The target was a Turicibacter protein containing the putative catalytic core domain of a MazG NTP pyrophosphohydrolase. Its binding site was a helical surface where hydrophobic side chains lay beside a cluster of acidic ones.

Target sequence: MTTSDSAICRKVVEMFGADLQQMVAIEEIGELLQAISKRARGKDNRDNLAEEIADVEIMLEQLKYIHNCPIEVELWKAKKLDKLKSMVEGVRV

Starting design, a three-helix minibinder of 66 residues: MSPAVALFVYFFRRRLRRARDGEEAEDKIRFTQSTLESEVRENPGNPDIRAAFEEFKRVVAEYRAQ

Computed backbone of the complex, before any changes:
């Protein structure tokens, strides 16, 4: 997510507060779970699932600011992906 | 309209559209309204918060007119 997009997400949290935006995040995650379930049963279309993924990504950005952990999340992701990359490549560290 | 207000309105419309029934929609309206009224009261000179409240009222009116 770009710096500009992250700034929009942070401003939404500042304007509307953590409690409301956390409820929105919970609801959008639930919608994604429903979309995944429907696709597994052949009921969903591709555009709907992609929209639900995008909505959850936007809400995850807000959750990081709500819980003051955006840097920590990036550090954990980098660490986990570097480990996974090493296992796939078979390179000794 | 600022991008933050637009994003708020986008999610609010989706939440109303996906409500199971009118009671659930009204519960979501009430919770959002309480939050916005508090923000307007605490930030009376903030044009973005005023714009958000005006958009909220417009969306609610559109929903109720259906």
């Amino acid at each position: 997510m770009t710096t500009s997009d992250s700034a929009i997400c942070r401003k939404v949290v500042e304007m509307f507060g953590a409690d409301l935006q956390q409820m929105v995040a919970i609801e959008e995650i639930g919608e994604l779970l429903q979309a995944i379930s429907k696709r597994a049963r052949g009921k969903d279309n591709r555009d709907n699932l992609a929209e639900e993924i995008a909505d959850v990504e936007i809400m995850l950005e807000q959750l990081k600011y709500i819980h003051n952990c955006p840097i920590e999340v990036e550090l954990w992701k980098a660490k986990k992906l570097d480990k996974l990359k090493s296992m796939v490549e078979g390179v000794r560290v | 309209m600022s991008p933050a207000v637009a994003l708020f309105v986008y999610f609010f419309r989706r939440r109303l559209r996906r409500a199971r029934d009118g009671e659930e929609a009204e519960d979501k309206i009430r919770f959002t309204q309480s939050t916005l009224e508090s923000e307007v009261r605490e930030n009376p000179g903030n044009p973005d918060i005023r714009a958000a409240f005006e958009e909220f009222k417009r969306v609610v009116a559109e929903y109720r007119a259906q």

The target's I8, V12, M15, F16, L20, V24, I58 and M59 formed the hydrophobic part of the site, and its E27, E28, E31, E51, E52 and D55 the acidic part. All structures and outcomes described here were computed, and none was measured. Each design was made from the working design, meaning the best one so far, beginning with the starting sequence.

## Design 1

T32Y replaced a binder threonine that grazed target L20, and D48K reversed the charge of an aspartate resting on target M15. Predicted binding after these substitutions was about the same, and neither was kept. The tyrosine leaned on target L20 and the lysine still met M15, so fuller contact with L20 brought no evident benefit in this pairing.

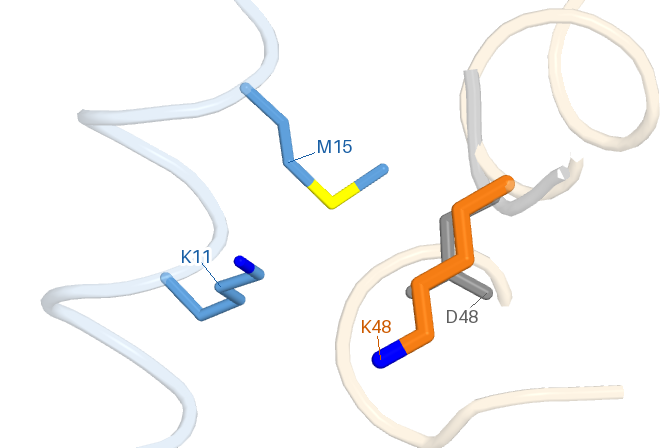
D48K beside target K11 and M15, with the old side chain gray, the new one orange and target residues blue. The close-ups each come from a single predicted structure, whose polar contacts are dashed; the description keeps to bonds found in a majority of the models.

## Design 2

F8L removed a helix 1 ring that lay against target F16, while T35I enlarged a helix 2 residue touching target L20. The variant was predicted to lose much of its affinity and was discarded. It could not be placed reliably on the target, so contacts offered no explanation. Either the missing ring or the bulkier isoleucine might have spoiled the fit.

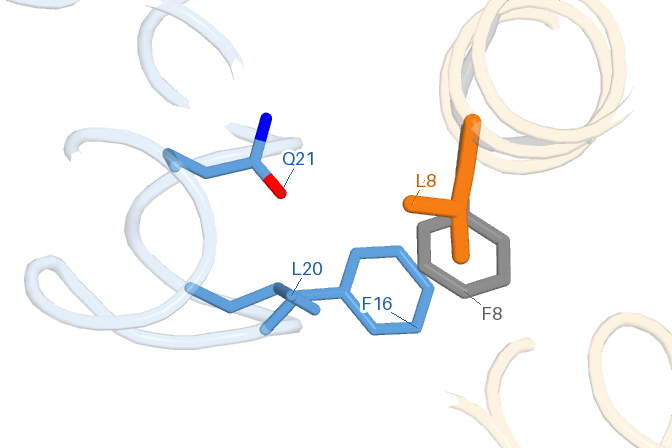
F8L with target F16, L20 and Q21.

## Design 3

D27G changed a helix 2 residue with no lasting target contact, and T35V changed the threonine on target L20. In the model, the pair seemed to enhance affinity, and this became the working design. Valine kept the contact with target L20, and binder I49 now met target M15. Swapping threonine's hydroxyl for a methyl group plausibly suited the hydrophobic neighbor, although D27G may have contributed too.

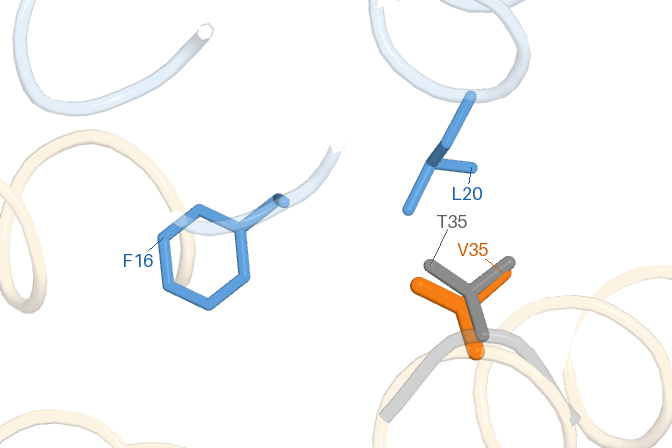
T35V with target F16 and L20.

## Design 4

R18K replaced an arginine that formed salt bridges with target E28, E31 and E52, and F31Y added a hydroxyl to a ring on target L20. The modelled complex bound more tightly than that of the working design, so both were carried forward. Lysine bridged only to target E31, tyrosine stayed on L20, and binder R14 settled against target D55, while binder A4 left target V12. These mixed changes did not clearly explain the gain.

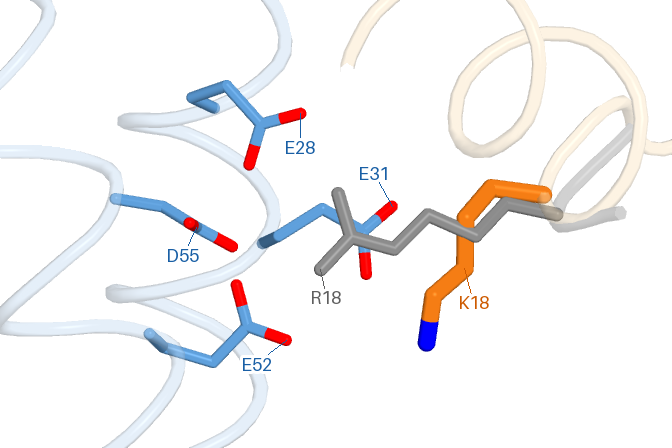
R18K with target E28, E31, E52 and D55.

## Design 5

A4F, V5T and F8S altered helix 1, where the alanine touched target K11, the valine brushed M15 and the phenylalanine lay against F16 and L20. Once they were introduced, the design became a far weaker binder in the prediction and was dropped. No dependable bound arrangement emerged. Serine probably left a hydrophobic gap, and the new ring at position 4 may have crowded the interface.

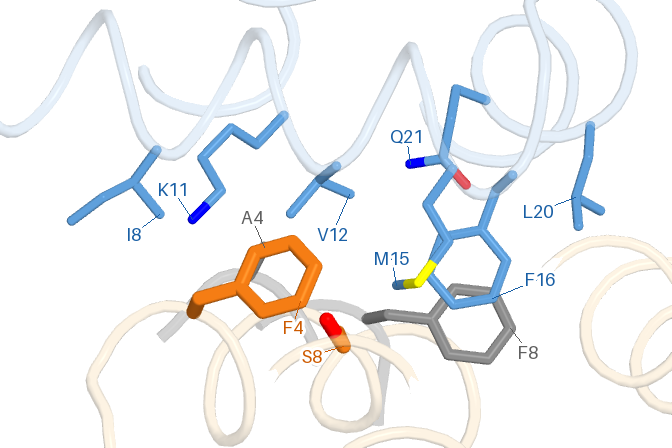
A4F and F8S with target K11, V12, M15, F16 and L20.

## Design 6

A4S changed the alanine on target K11, and K28Y replaced a lysine paired with target E27. K18R and Y31F restored the original residues facing target E31 and L20. The variant's predicted affinity decreased, and the working design stood.

The restored residues kept those partners. Serine hydrogen-bonded to the backbone of target I8, and tyrosine to target E27. However, E27 lost its salt bridges to binder positions 15 and 28, and now had binder E24 nearby. Poorer charge pairing was a plausible cause, as was undoing design 4.

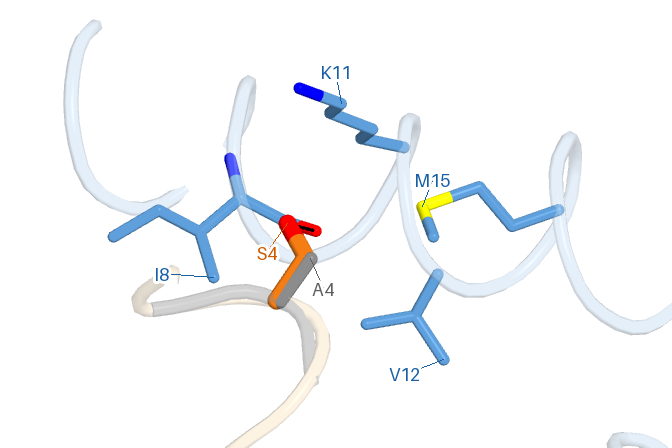
A4S with target I8, K11, V12 and M15.

## Design 7

This design combined F8Y, F11H, R14K and E39L. Binder F8 had touched target F16 and L20, and binder F11 had nestled among target V24, E28, D55, I58 and M59. The arginine had bridged to target E28, E51, E52 and D55, while the glutamate skimmed M15. Computed binding afterward was far weaker, and nothing was kept.

Histidine hydrogen-bonded to target D55 but no longer reached I58 or M59. Tyrosine and leucine both met target F16, and lysine held all the former bridges except that to E51. Lost hydrophobic contact at binder position 11 was a likely cost, though it was not isolated.

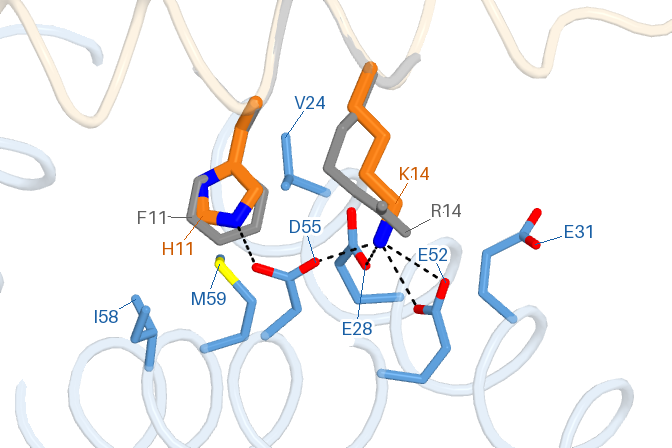
F11H and R14K with target V24, E28, D55, I58 and M59.

## Design 8

P3N replaced the proline on target I8, R14D the arginine within the acidic cluster, and K28H the lysine paired with target E27. The variant was expected to lose a great deal of affinity and was set aside. Asparagine and histidine stayed beside the same partners, but aspartate faced the like charges of target E28, E51 and D55, and E27 lost its salt bridges. These penalties probably outweighed new bridges from binder R17 and K18.

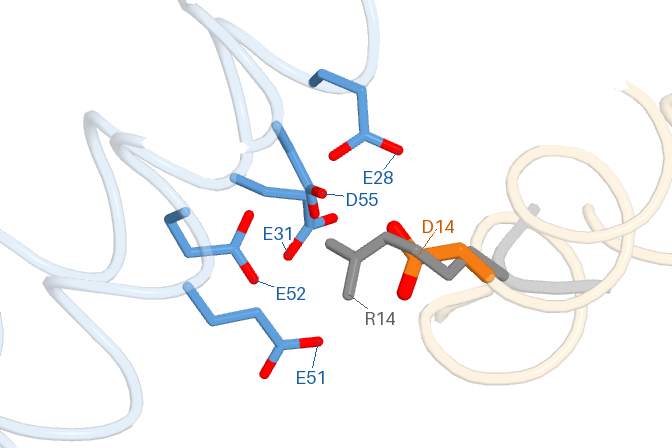
R14D with target E28, E51, E52 and D55.

## Design 9

F11L and R14K changed the ring reaching target I58 and M59 and the arginine among the acids. V35I and E39W enlarged residues that touched target L20 and grazed M15, respectively. Together they seemed to diminish predicted affinity greatly and were rejected. The model found no convincing placement, leaving the cause open. Leucine may have underfilled the ring's space, or helix 2 may have become too bulky.

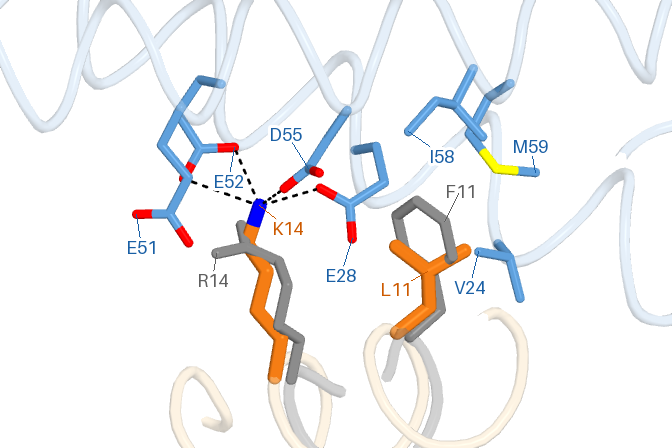
R14K and F11L with target V24, E28, D55, I58 and M59.

## Design 10

R14K came with E39A and D48E. The arginine had bridged to target E28, E51, E52 and D55, the glutamate had brushed M15, and the aspartate had touched M15 while pairing with K11. The modelled complex bound more tightly, and the variant became the working design.

Lysine retained target E28, E52 and D55, while binder Y10 gained a hydrogen bond to target E51. The new alanine and glutamate kept their predecessors' contacts. Binder V35 reached target F16, although binder F8 and I49 drew back from target L20 and M15. No single substitution could be credited, but the result suggested that R14K had not been the main problem in designs 7 and 9.

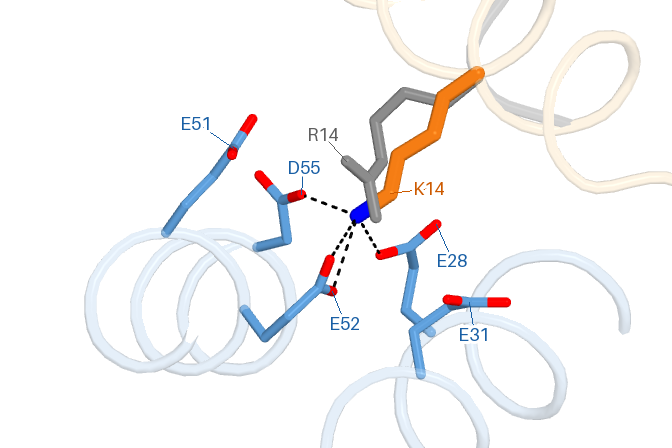
R14K with target E28, E51, E52 and D55.

## Design 11

R15P replaced an arginine lying across target V24 and bridging to E27. Y31M removed the ring on target L20, and E48Y the glutamate beside target K11 and M15. With these in place, the design became a much weaker predicted binder and was abandoned. Its position on the target was uncertain. Proline lacks the backbone hydrogen that helices use for hydrogen bonding, so it may have distorted helix 1 as well as removing a charge.

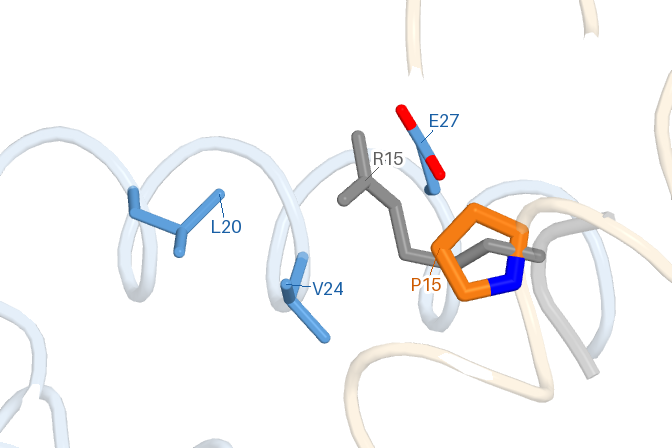
R15P, overlaid on the working design's pose, with target L20, V24 and E27.

## Design 12

A4T changed the alanine on target K11, F8D the ring on target F16, and F11W the ring among target V24, I58 and M59. The variant's computed affinity decreased sharply, and it was not retained.

Threonine added contacts with target V12 and M15, aspartate hydrogen-bonded to Q21, and tryptophan to D55. Meanwhile, binder P3 and L7 lost their hydrophobic partners. A charge beside target F16 and an oversized ring may have unseated the start of helix 1.

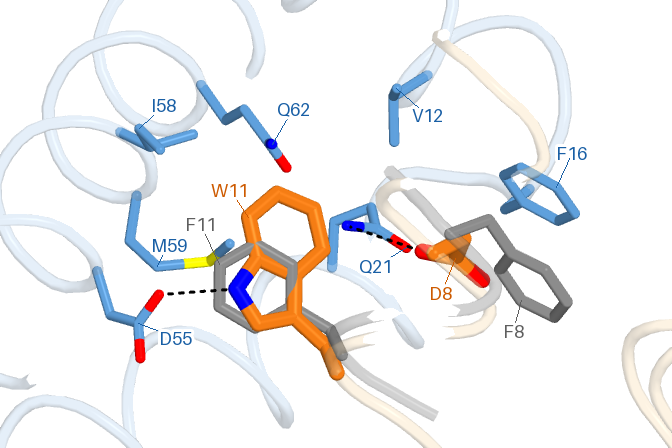
F11W and F8D with target F16, Q21, D55, I58 and M59.

## Design 13

A19S, in a loop, and V59I, in helix 3, changed residues that made no consistent contact with the target. Predicted binding was essentially the same, so the working design was unchanged. Neither new residue engaged the target, which probably explained the indifference, although binder Y31 picked up target M23.

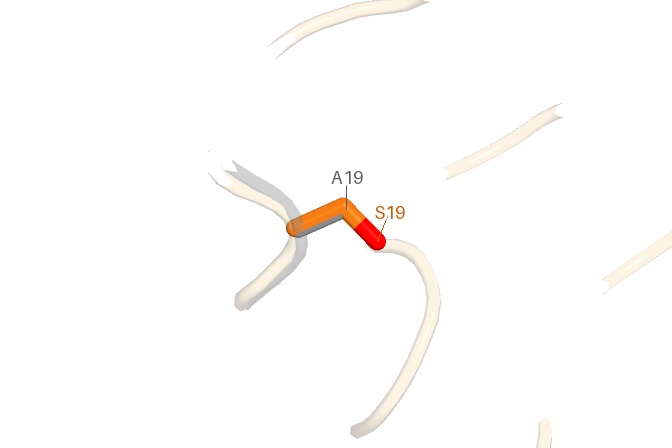
A19S, with no target residue near enough to be drawn.

## Design 14

P3F replaced the proline on target I8, and E48F the glutamate that touched target M15 and paired with K11. The variant was predicted to lose affinity and was discarded. The rings kept the contacts with target I8 and M15, but the salt bridge disappeared. That loss may have mattered, although design 1 had tolerated lysine at position 48 before the bridge appeared. Bulk at either position was another possible cause.

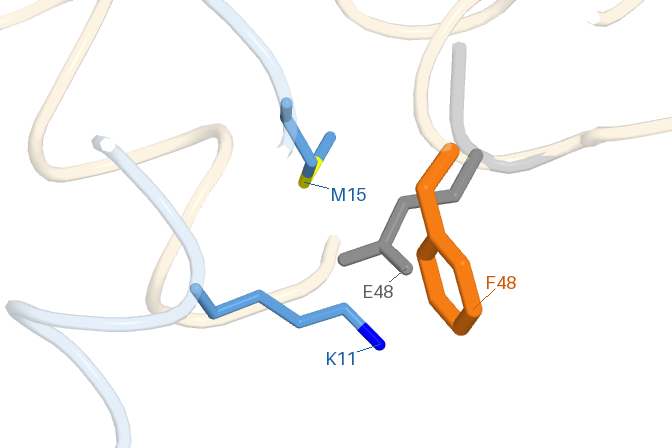
E48F with target K11 and M15.

## Design 15

M1P altered the binder's first residue and E23R reversed a charge in helix 2, neither at a position that steadily met the target. They seemed to leave modelled affinity roughly intact and were not adopted. The replacements also stayed clear, suggesting that extra positive charge offered little without an acidic partner in reach.

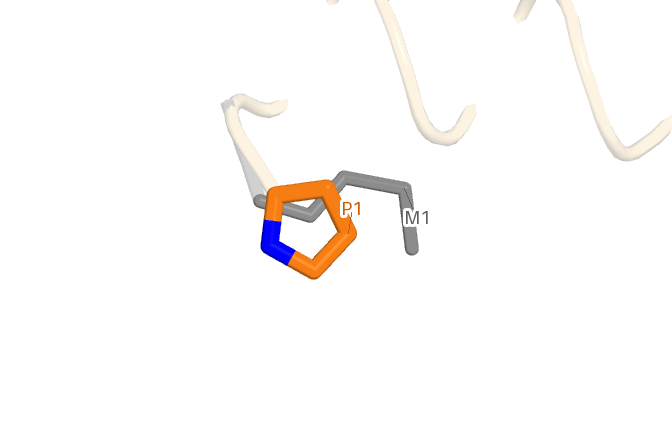
M1P, with no target residue close enough to show.

## Design 16

G22K and P47A changed residues without regular target contacts. L36V shortened a side chain on target F16, and I49L reshaped one that only grazed target M15. The complex was predicted to bind more tightly, and all four substitutions entered the working design. Valine kept target F16, leucine rested more fully on M15, and the other two remained off the interface. A better hydrophobic fit was plausible, but so were effects on the binder's own helices.

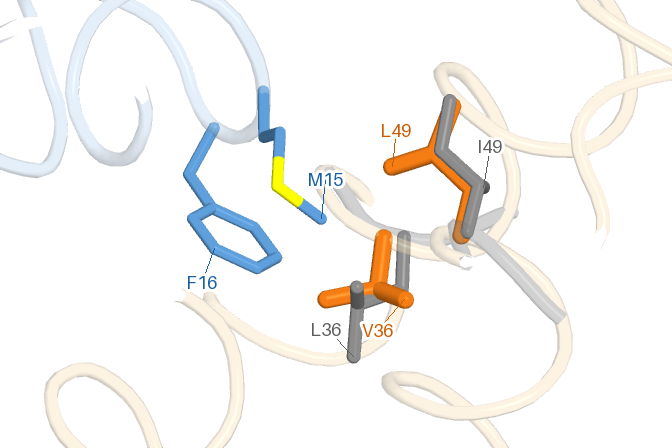
L36V and I49L with target M15 and F16.

## Design 17

F11Q replaced the ring among target V24, I58 and M59, and K14R the lysine bridging to E28, E52 and D55. R15H and K28R changed the residues paired with target E27. Once these were introduced, the design was modelled as a far weaker binder and was dropped.

Glutamine only skimmed the hydrophobic residues that the ring had covered. Histidine made hydrogen bonds to target E27 and E28 in place of a salt bridge, while both arginines found acidic partners. Added bridges to target E51 and E52 apparently could not offset the losses at binder positions 11 and 15.

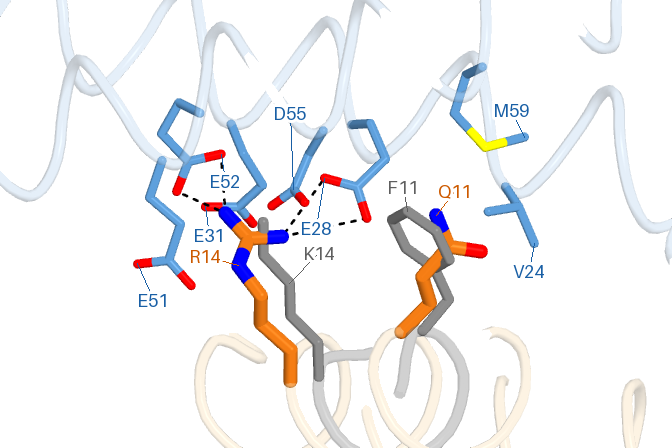
K14R and F11Q with target V24, E28, E51, E52, D55 and M59.

## Design 18

L7G removed a side chain touching target V12 and I58, and F8E replaced the ring on target F16. K14R changed the lysine among the acids, and A39T an alanine brushing target M15. The variant's expected affinity fell steeply, and the working design stood.

Glycine made no lasting contact, glutamate lay against target F16 and hydrogen-bonded to Q21, and threonine remained marginal. Arginine added a bridge to target E51. Since earlier working designs had carried that arginine, the lost hydrophobic side chains were the likelier cause.

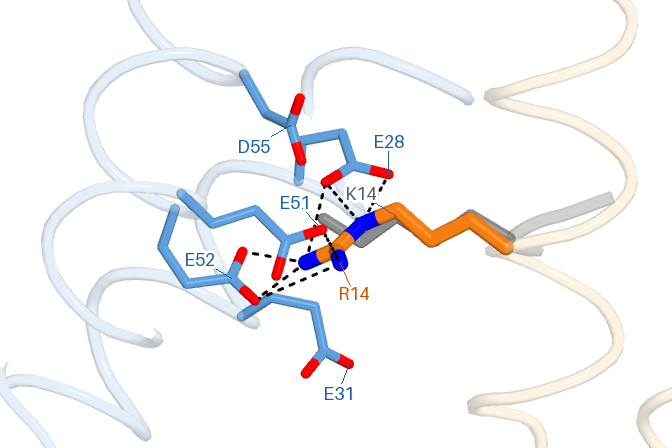
K14R with target E28, E31, E51, E52 and D55.

## Design 19

F8R and Y31D put charges in place of the rings on target F16 and L20, respectively. Predicted binding after the change was far weaker, and neither was kept. Arginine stretched across target V12, F16 and L20 and hydrogen-bonded to Q21, while aspartate lost touch with the target. The cost of taking a charge out of water, together with the lost tyrosine contact, probably exceeded any benefit from arginine's reach.

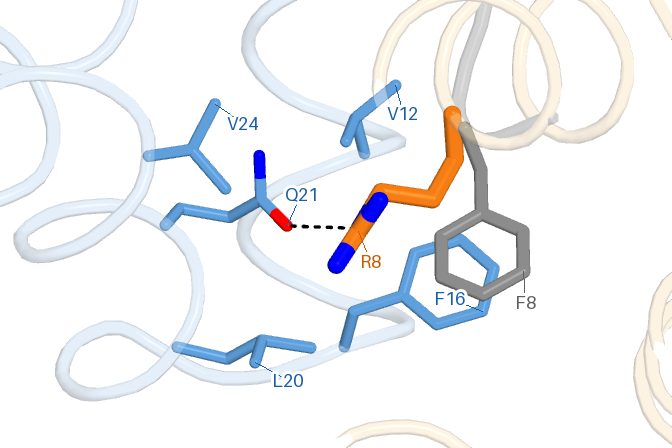
F8R with target V12, F16, L20 and Q21.

## The final design

Design 16 was the best overall, with far stronger predicted binding than the start and a confidently modelled interface. It carried R14K, R18K, G22K, D27G, F31Y, T35V, L36V, E39A, P47A, D48E and I49L.

Final sequence: MSPAVALFVYFFRKRLRKARDKEEAEGKIRYTQSVVESAVRENPGNAELRAAFEEFKRVVAEYRAQ

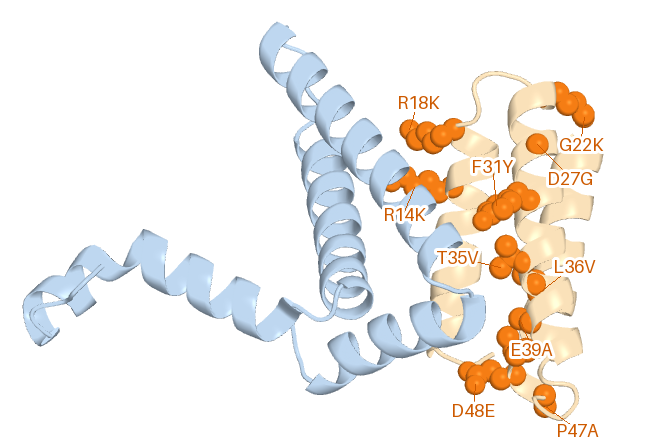
The final complex, with the target pale blue, the binder pale orange and side chains that differ from the start as orange spheres.

## What this target wants

The predictions favored a hydrophobic face on binder helix 1, with L7 against target V12 and I58, F8 against target F16, and F11 among target V24, I58 and M59. Every design that replaced either phenylalanine fared far worse, even with another aromatic ring, although each carried other substitutions too.

Opposite the acidic cluster, they favored positive side chains: lysine or arginine at binder position 14 for target E28, E52 and D55, binder K18 for target E31, and binder R15 and K28 for target E27. Binder Y10 added hydrogen bonds to target E51 and D55.

Around target M15, F16 and L20, the preferred binder had a ring at position 31, compact valines at 35 and 36, and leucine at 49, with an acid at 48 to pair with target K11.

The predictions argued against polar or charged replacements on the hydrophobic face, an acid at binder position 14, and proline in the middle of helix 1. New hydrogen bonds and salt bridges did not rescue designs that gave up the central phenylalanines.